The binder in this run covered a patch made mostly of loops on an Ig-like domain-containing protein from Escherichia coli. Small residues leave much of the backbone there within reach, and among them lie a methionine, a phenylalanine and several polar side chains. The binder, a 94-residue minibinder, met this surface mainly with its beta strands.

Target sequence: DVRTAQIADLVVIKDGAVADGAMANMLRARVTDANGNTLGGQTVSVSADNSAMVTPTVTTQPDGTVEISVTSQTAGISTVTATINNSSLSRNVTFVADVRTAQIVDLVVIKDDSVADGAMANMLRARVTDAFGNTLAGQTVSVTAGNGATVT

Starting binder sequence: GNTITSVIARRSDDGDVLAVPITEENEDGDKFKDNYRFEKDGDDYTLLSQRYDVANGSTESSDPVIISEEEAYEIARELIDNAAADAEKVNLDL

Predicted complex (target, then binder):
């Protein structure tokens, strides 16, 4: 009975996709009526937060299931919600920053309070993001200064 | 009018998805993300577009549009070329 259709299950089947807008996390929803009978051909509304992109409506297969593809350019957690009638389930998926597009966007001088010698040992911490601005782990950068100074 | 600040194009490893996110700013500095996702499904592509308002955290999505492969490449190229002409930052998939 489609009037009693409900989201019976929502399972994350692929997680940890790169936040490049193209690689997808995946969920699978299952729709049944109140008696647990699977319902094919049912339209499920889908939403996601944190700027993730989903197809806003999907249709269940004859076995009552449908896959939900989620992409994002924002690293972090996105909550995906599937809804039919007054029934909803939500699950979190995680997108990770894209190391393939890493770029240095800032260099911070880390001062050394040990100043006993005449040579400055400047240390830098790089702030690195992917092309979309998602933060990647900080890096130490070696810089060679003029006049023979060397930074590691 | 809005100013385009970046266009970034990425293709999935299997080649079935092409994403073309474009970032815009209005005169007040509010940022919008216009995302276009072309996904291959058999002989056709599905185009999904989404506008995300960064300040409000809100999303407007289109209904999917089924298009041919030729149309998908034409639309994607046009989106990229138009945005790249005005964008401060361009990053296209290698």
């Amino acid at each position: 009975d489609v009037r009693t259709a409900q989201i019976a299950d929502l399972v994350v089947i692929k997680d940890g996709a790169v936040a490049d807008g193209a690689m997808a996390n995946m969920l699978r929803a299952r729709v049944t009526d109140a008696n647990g009978n699977t319902l094919g051909g049912q339209t499920v509304s889908v939403s996601a937060d944190n700027s993730a992109m989903v197809t806003p409506t999907v249709t269940t297969q004859p076995d009552g299931t449908v896959e939900i593809s989620v992409t994002s350019q924002t690293a972090g957690i996105s909550t995906v919600t599937a809804t039919i009638n007054n029934s909803s389930l939500s699950r979190n998926v995680t997108f990770v920053a894209d190391v393939r597009t890493a770029q240095i966007v800032d260099l911070v001088v880390i001062k050394d309070d040990s100043v006993a010698d005449g040579a400055m040992a400047n240390m830098l911490r790089a702030r690195v993001t992917d092309a979309f601005g998602n933060t990647l782990a900080g890096q130490t950068v070696s810089v060679t200064a003029g006049n023979g100074a060397t930074v590691t | 009018g809005n100013t385009i600040t970046s266009v970034i194009a990425r293709r999935s490893d299997d080649g079935d998805v092409l994403a073309v996110p474009i970032t815009e700013e209005n005169e007040d500095g509010d940022k919008f993300k216009d995302n276009y996702r072309f996904e291959k499904d058999g002989d056709d592509y599905t185009l999904l577009s989404q506008r995300y308002d960064v300040a409000n955290g809100s999303t407007e999505s289109s209904d999917p549009v089924i298009i041919s492969e030729e149309e998908a490449y034409e639309i994607a190229r046009e989106l990229i070329d138009n945005a790249a002409a005005d964008a401060e930052k361009v990053n296209l998939d290698l």

Every structure and every effect on binding described here was computed, not measured. A script chose the mutations, and each trial was compared with the baseline, the best design up to that point.

## Trial 1: V17R+L48Q+K89Y+N91D

In the starting binder, V17 rested on the target's A22, and L48 lay against the target's M53 and T55. Binder K89 hydrogen-bonded to the backbone of target A131, which binder N91 only grazed.

Predicted affinity rose, and all four mutations entered the baseline. R17 and Q48 formed hydrogen bonds to the backbone of target A22 and V54, respectively. Y89 leaned on target A131, while D91 brushed target T101. Elsewhere, binder K33 gained a bond to the backbone of target F132, and binder D13 lost its salt bridge to target R100. The new backbone bonds may have helped, but no single mutation can take the credit.

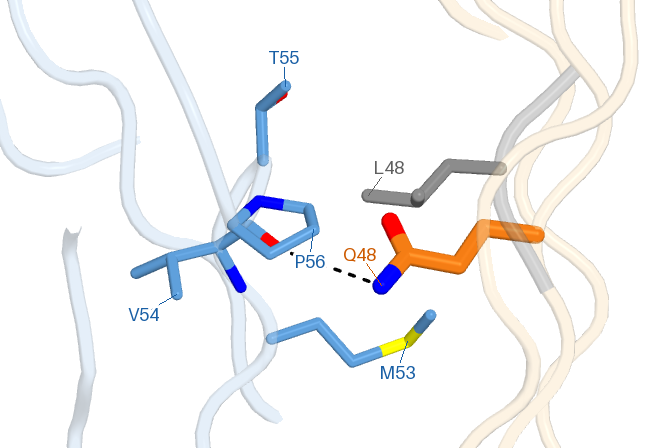
L48Q beside target M53, V54, T55 and P56, with the old side chain in gray, the new one in orange and the target's residues in blue. Dashes in these pictures mark polar contacts in a single prediction; the discussion ignores those that don't recur across predictions.

## Trial 2: Q48M+S61Q

Binder Q48, on strand 4, touched the target's M53 and bonded to the backbone of its V54. Binder S61, on strand 5, had no stable contact by this point.

The pair ranked better and was carried forward. M48 settled against target V54 and T55, while the longer Q61 took over the bond to the V54 backbone. This looks like a useful division of labor, with one side chain supplying nonpolar contact and the other the hydrogen bond, though neither was tested alone.

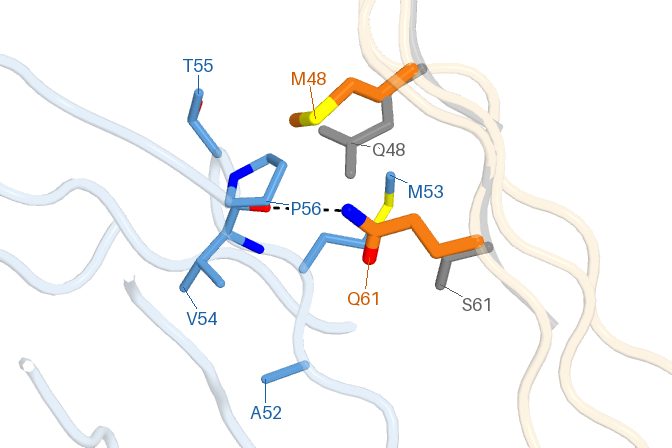
Q48M+S61Q with the target stretch from A52 to P56.

## Trial 3: R11K+R17N

Binder R11 only skimmed the target's A22. Binder R17 bonded to the backbone of that alanine and lay against both it and target T71.

The ranking hardly moved, so the baseline stayed. Neither K11 nor N17 held a lasting contact with the target. That these losses cost so little suggests that the arginine at 17 contributed less than its contacts implied.

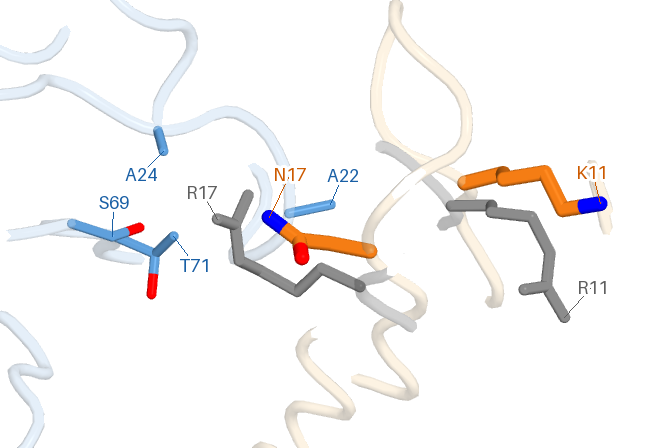
R11K+R17N near target A22, A24, S69 and T71.

## Trial 4: N35L+R37Y

Both positions lie on the binder's strand 3. N35 touched the target's M53 and Q73. R37 lay against target M53 and T71, hydrogen-bonding to the backbone of the first and the side chain of the second.

Predicted affinity fell sharply, and the pair was dropped. L35 and Y37 touched the same target residues as before, but the hydrogen bonds from position 37 were gone, and binder Y52 lost contact with target S51. Leucine may have been too nonpolar for position 35, or a rigid ring may have fitted poorly at 37. The trial could not separate these possibilities.

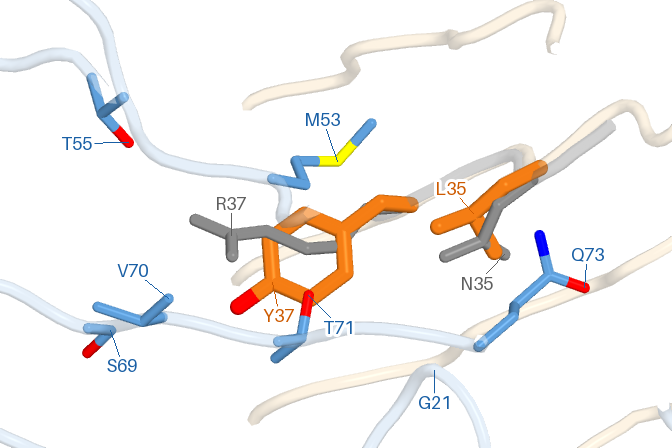
N35L+R37Y among target G21, M53, T55, S69, V70, T71 and Q73.

## Trial 5: P21I+N35R

Binder P21, on strand 2, sat against the target's Q73 and F132. Binder N35 was still in contact with target M53 and Q73.

This variant ranked better and became the baseline. I21 kept the proline's partners, and R35 hydrogen-bonded to target S51 and Q73. Binder R10 also regained a contact with target F132, while binder K33 lost its bond there. Isoleucine generally suits a strand better than proline, and arginine can reach polar groups that asparagine cannot, so either could explain the gain.

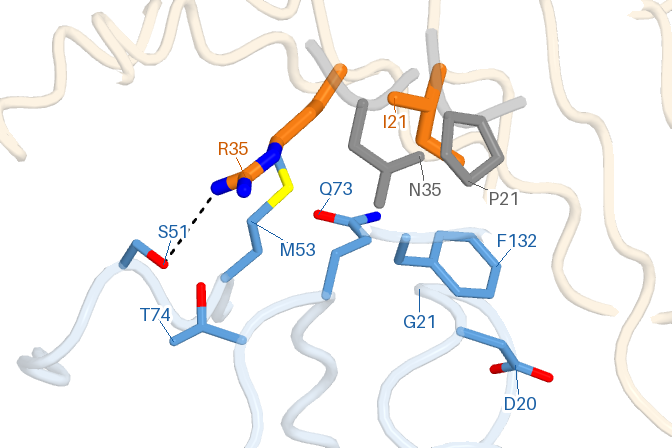
P21I+N35R with target D20, G21, S51, M53, Q73, T74 and F132.

## Trial 6: I21F+S49H

Binder I21 was nestled against the target's Q73 and F132, whereas binder S49 had only a glancing contact with target M53.

The variant ranked far worse and was set aside. It could not be placed on the target with confidence, so there were no new contacts to interpret. Phenylalanine may be too large for a spot that accepted proline and isoleucine, but the histidine could also have been responsible.

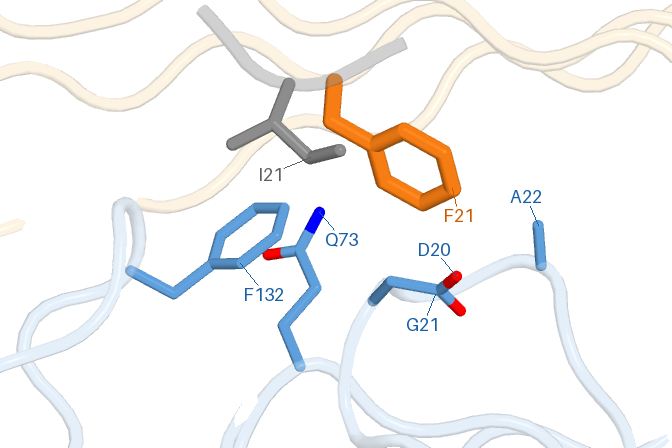
I21F near target D20, G21, A22, Q73 and F132.

## Trial 7: R37L

Binder R37 lay against the target's M53 and T71. It also hydrogen-bonded to the M53 backbone and to target S69 and T71.

With this single mutation, predicted affinity rose, and L37 joined the baseline. The leucine simply rested on target M53. Nearby, binder R35 rearranged, giving up its bond to the side chain of target S51 and gaining one to the backbone of target G21. Binder K33 recovered its bond to the backbone of target F132 and touched target Q73.

A compact nonpolar side chain is a natural partner for methionine, and removing one of two adjacent arginines may have freed the other to settle. The hydrogen bonds of R37 were evidently dispensable here, so their loss alone is an unlikely explanation for trial 4.

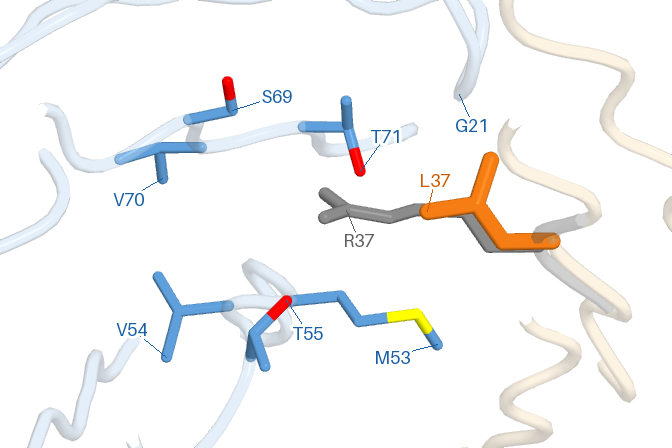
R37L with target G21, M53, V54, T55, S69, V70 and T71.

## Trial 8: P64R

P64, in a binder loop, sat against the target's own proline, P56.

The result was a steep fall in predicted affinity, and the proline stayed. R64 only brushed target T55, and binder K33 slipped away from target Q73. Proline probably both stiffened the loop and offered a small nonpolar face to the target, jobs for which a flexible, charged side chain is poorly suited.

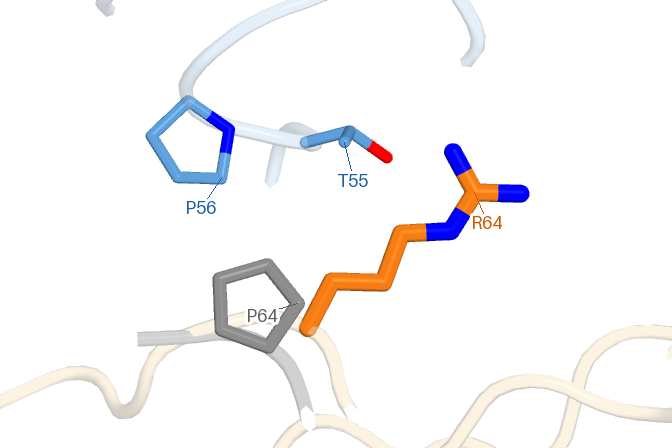
P64R next to target T55 and P56.

## Trial 9: R11H

Binder R11, on strand 1, made only faint contact with the target's A22.

The variant ranked level with the baseline and was not adopted. H11 was just as loosely associated with that alanine. Together with the earlier lysine, this suggested that position 11 has little say in the interface.

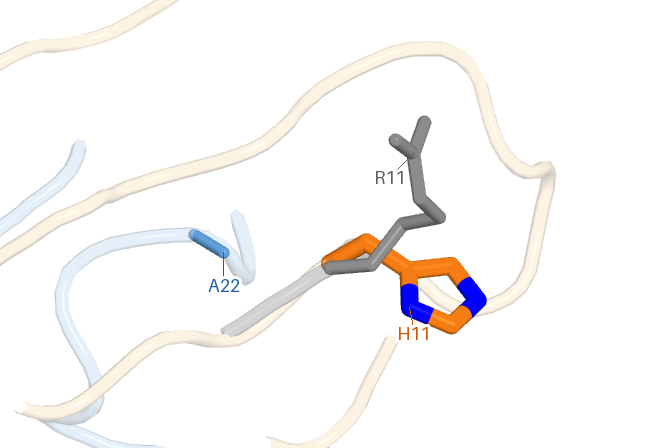
R11H near target A22.

## Trial 10: R17Y+D91R

Binder R17 bonded to the backbone of the target's A22. Binder D91, on strand 7, lightly touched target T101 and A131.

Predicted affinity fell a long way, and both mutations were discarded. No reliable bound arrangement emerged. Since asparagine had been tolerated at 17, losing the arginine was probably not the cause by itself. The bulk of tyrosine or the charge reversal at 91 are likelier suspects.

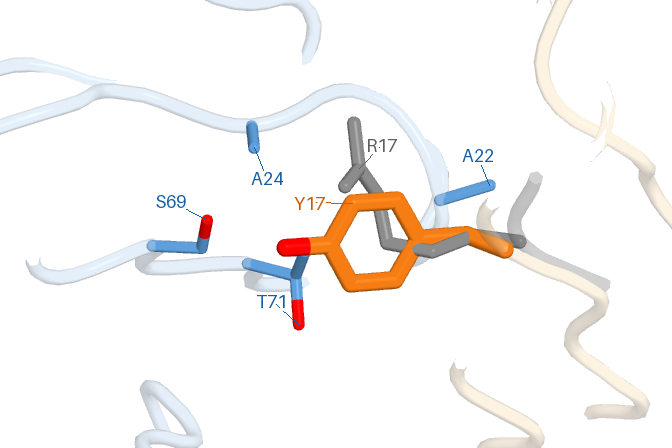
R17Y, laid onto the earlier design's pose, with target A22, A24, S69 and T71.

## Trial 11: Q61M+P64F

Binder Q61 supplied a hydrogen bond to the backbone of the target's V54, and binder P64 rested on target P56.

The pair ranked worse, leaving the baseline in place. M61 found no stable partner, and F64 lay against target T55 instead of P56. Binder K33 also lost its hold on target Q73 and F132. A methionine side chain cannot donate the bond that glutamine made, and the proline had again been removed, so both mutations plausibly carried a cost.

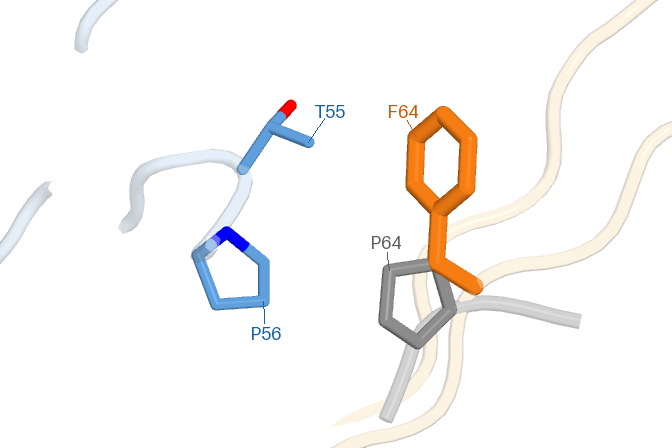
P64F beside target T55 and P56.

## Trial 12: I8L+K33A+T59L+D93Q

Binder I8 sat against the target's A131 and F132, and binder K33 touched target Q73 while bonding to the F132 backbone. Binder T59 rested on target S51, and binder D93 had no consistent partner.

This combination ranked far worse and was rejected, with its position on the target left uncertain. Alanine cannot reproduce the lysine's bond, and the leucines replaced beta-branched residues, which tend to favor strands. Any of these could have mattered.

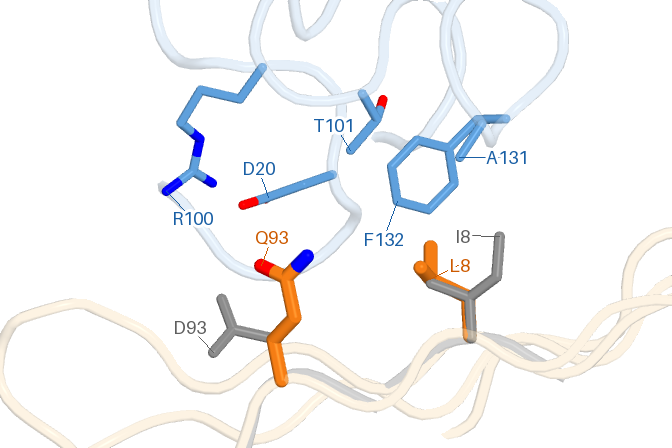
I8L+D93Q, laid onto the earlier design's pose, with target D20, R100, T101, A131 and F132.

## Trial 13: S12T+R17H

Both binder residues faced the target's A22. S12 grazed it from a loop, and R17 bonded to its backbone.

Predicted affinity was essentially unchanged, and the baseline was kept. T12 and H17 both lay against target A22, with the histidine preserving the backbone bond. Binder L37 picked up target T71, and binder D93 formed a salt bridge with target R100. The extra contacts brought no clear benefit, and the structure did not show why.

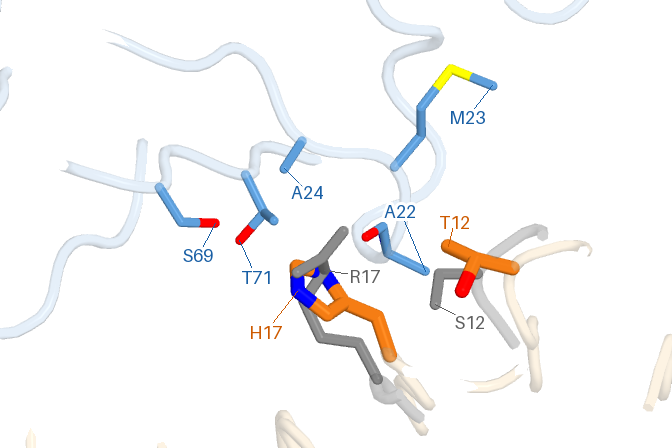
S12T+R17H with target A22, M23, A24, S69 and T71.

## Trial 14: R11W+K33S+S49I+D93Q

Of these binder residues, only K33 was well engaged, with the target's Q73 and the backbone of its F132. R11 and S49 skimmed target A22 and M53, respectively, and D93 had no steady partner.

Predicted affinity fell, so none of the four was kept. W11, I49 and Q93 remained as peripheral as the residues they replaced. S33 hydrogen-bonded to target Q73 but no longer reached F132, and binder R35 lost its bond to the backbone of target S51. Shortening the lysine is a plausible cause, although it was not isolated.

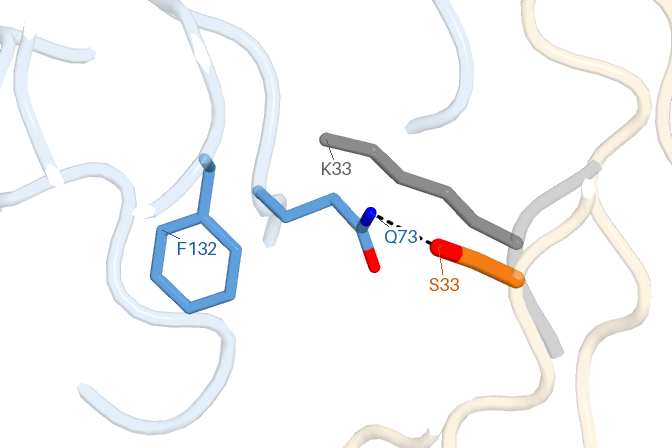
K33S with target Q73 and F132.

## Trial 15: I8F+R17E+K33E+R35E

Binder I8 touched the target's A131 and F132, while binder R17 and K33 bonded to the backbone of target A22 and F132, respectively. Binder R35 lay among target G21, M53, T71 and S72, bonding to the backbone of G21, S51 and T71 and to the T71 side chain.

The variant ranked far worse, gave no trustworthy model of the complex and was dropped. Arginine and lysine can donate hydrogen bonds to backbone carbonyls, whereas glutamate cannot. The added negative charge may also have been unwelcome near target D20, and the larger ring at 8 may have contributed.

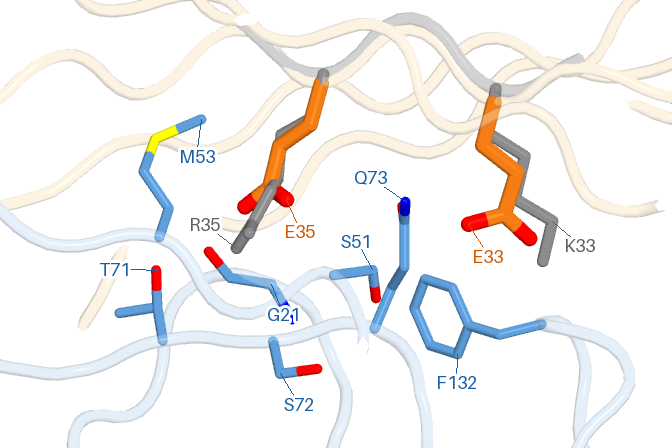
K33E+R35E, laid onto the earlier design's pose, with target G21, S51, M53, T71, S72, Q73 and F132.

## The resulting design

The best design overall came from trial 7 and carried V17R+P21I+N35R+R37L+L48M+S61Q+K89Y+N91D. It ranked far better than the starting binder, and its interface was modelled with confidence.

Final binder sequence: GNTITSVIARRSDDGDRLAVIITEENEDGDKFKDRYLFEKDGDDYTLMSQRYDVANGSTEQSDPVIISEEEAYEIARELIDNAAADAEYVDLDL

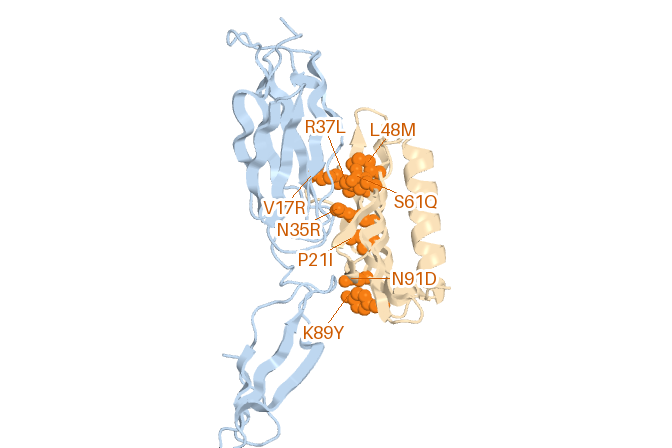
The final complex, with the target in pale blue, the binder in pale orange and the side chains that differ from the start as orange spheres.

The predictions favored nonpolar side chains of moderate size against the target's hydrophobic spots: binder L37 and M48 around target M53, binder I8 and I21 at target F132, and binder P64 at target P56. Leucine over arginine at 37 and proline over arginine at 64 were the clearest preferences, because each was tested alone.

They also favored long hydrogen-bond donors that reach the target's backbone. Binder R35 sat centrally among target G21, S51 and T71, with binder K33 reaching target F132, and binder Q50 and Q61 reaching target S51 and V54. At the edge, binder position 11 accepted lysine or histidine, and position 17 asparagine or histidine, with little predicted effect.

The changes to avoid, by these predictions, begin with replacing binder P64. Variants also ranked worse when they shortened K33, turned the basic donors into glutamates, or put aromatic rings at binder positions 8, 21 or 37 or tyrosine at 17. Those warnings all came from combined mutations and are less certain.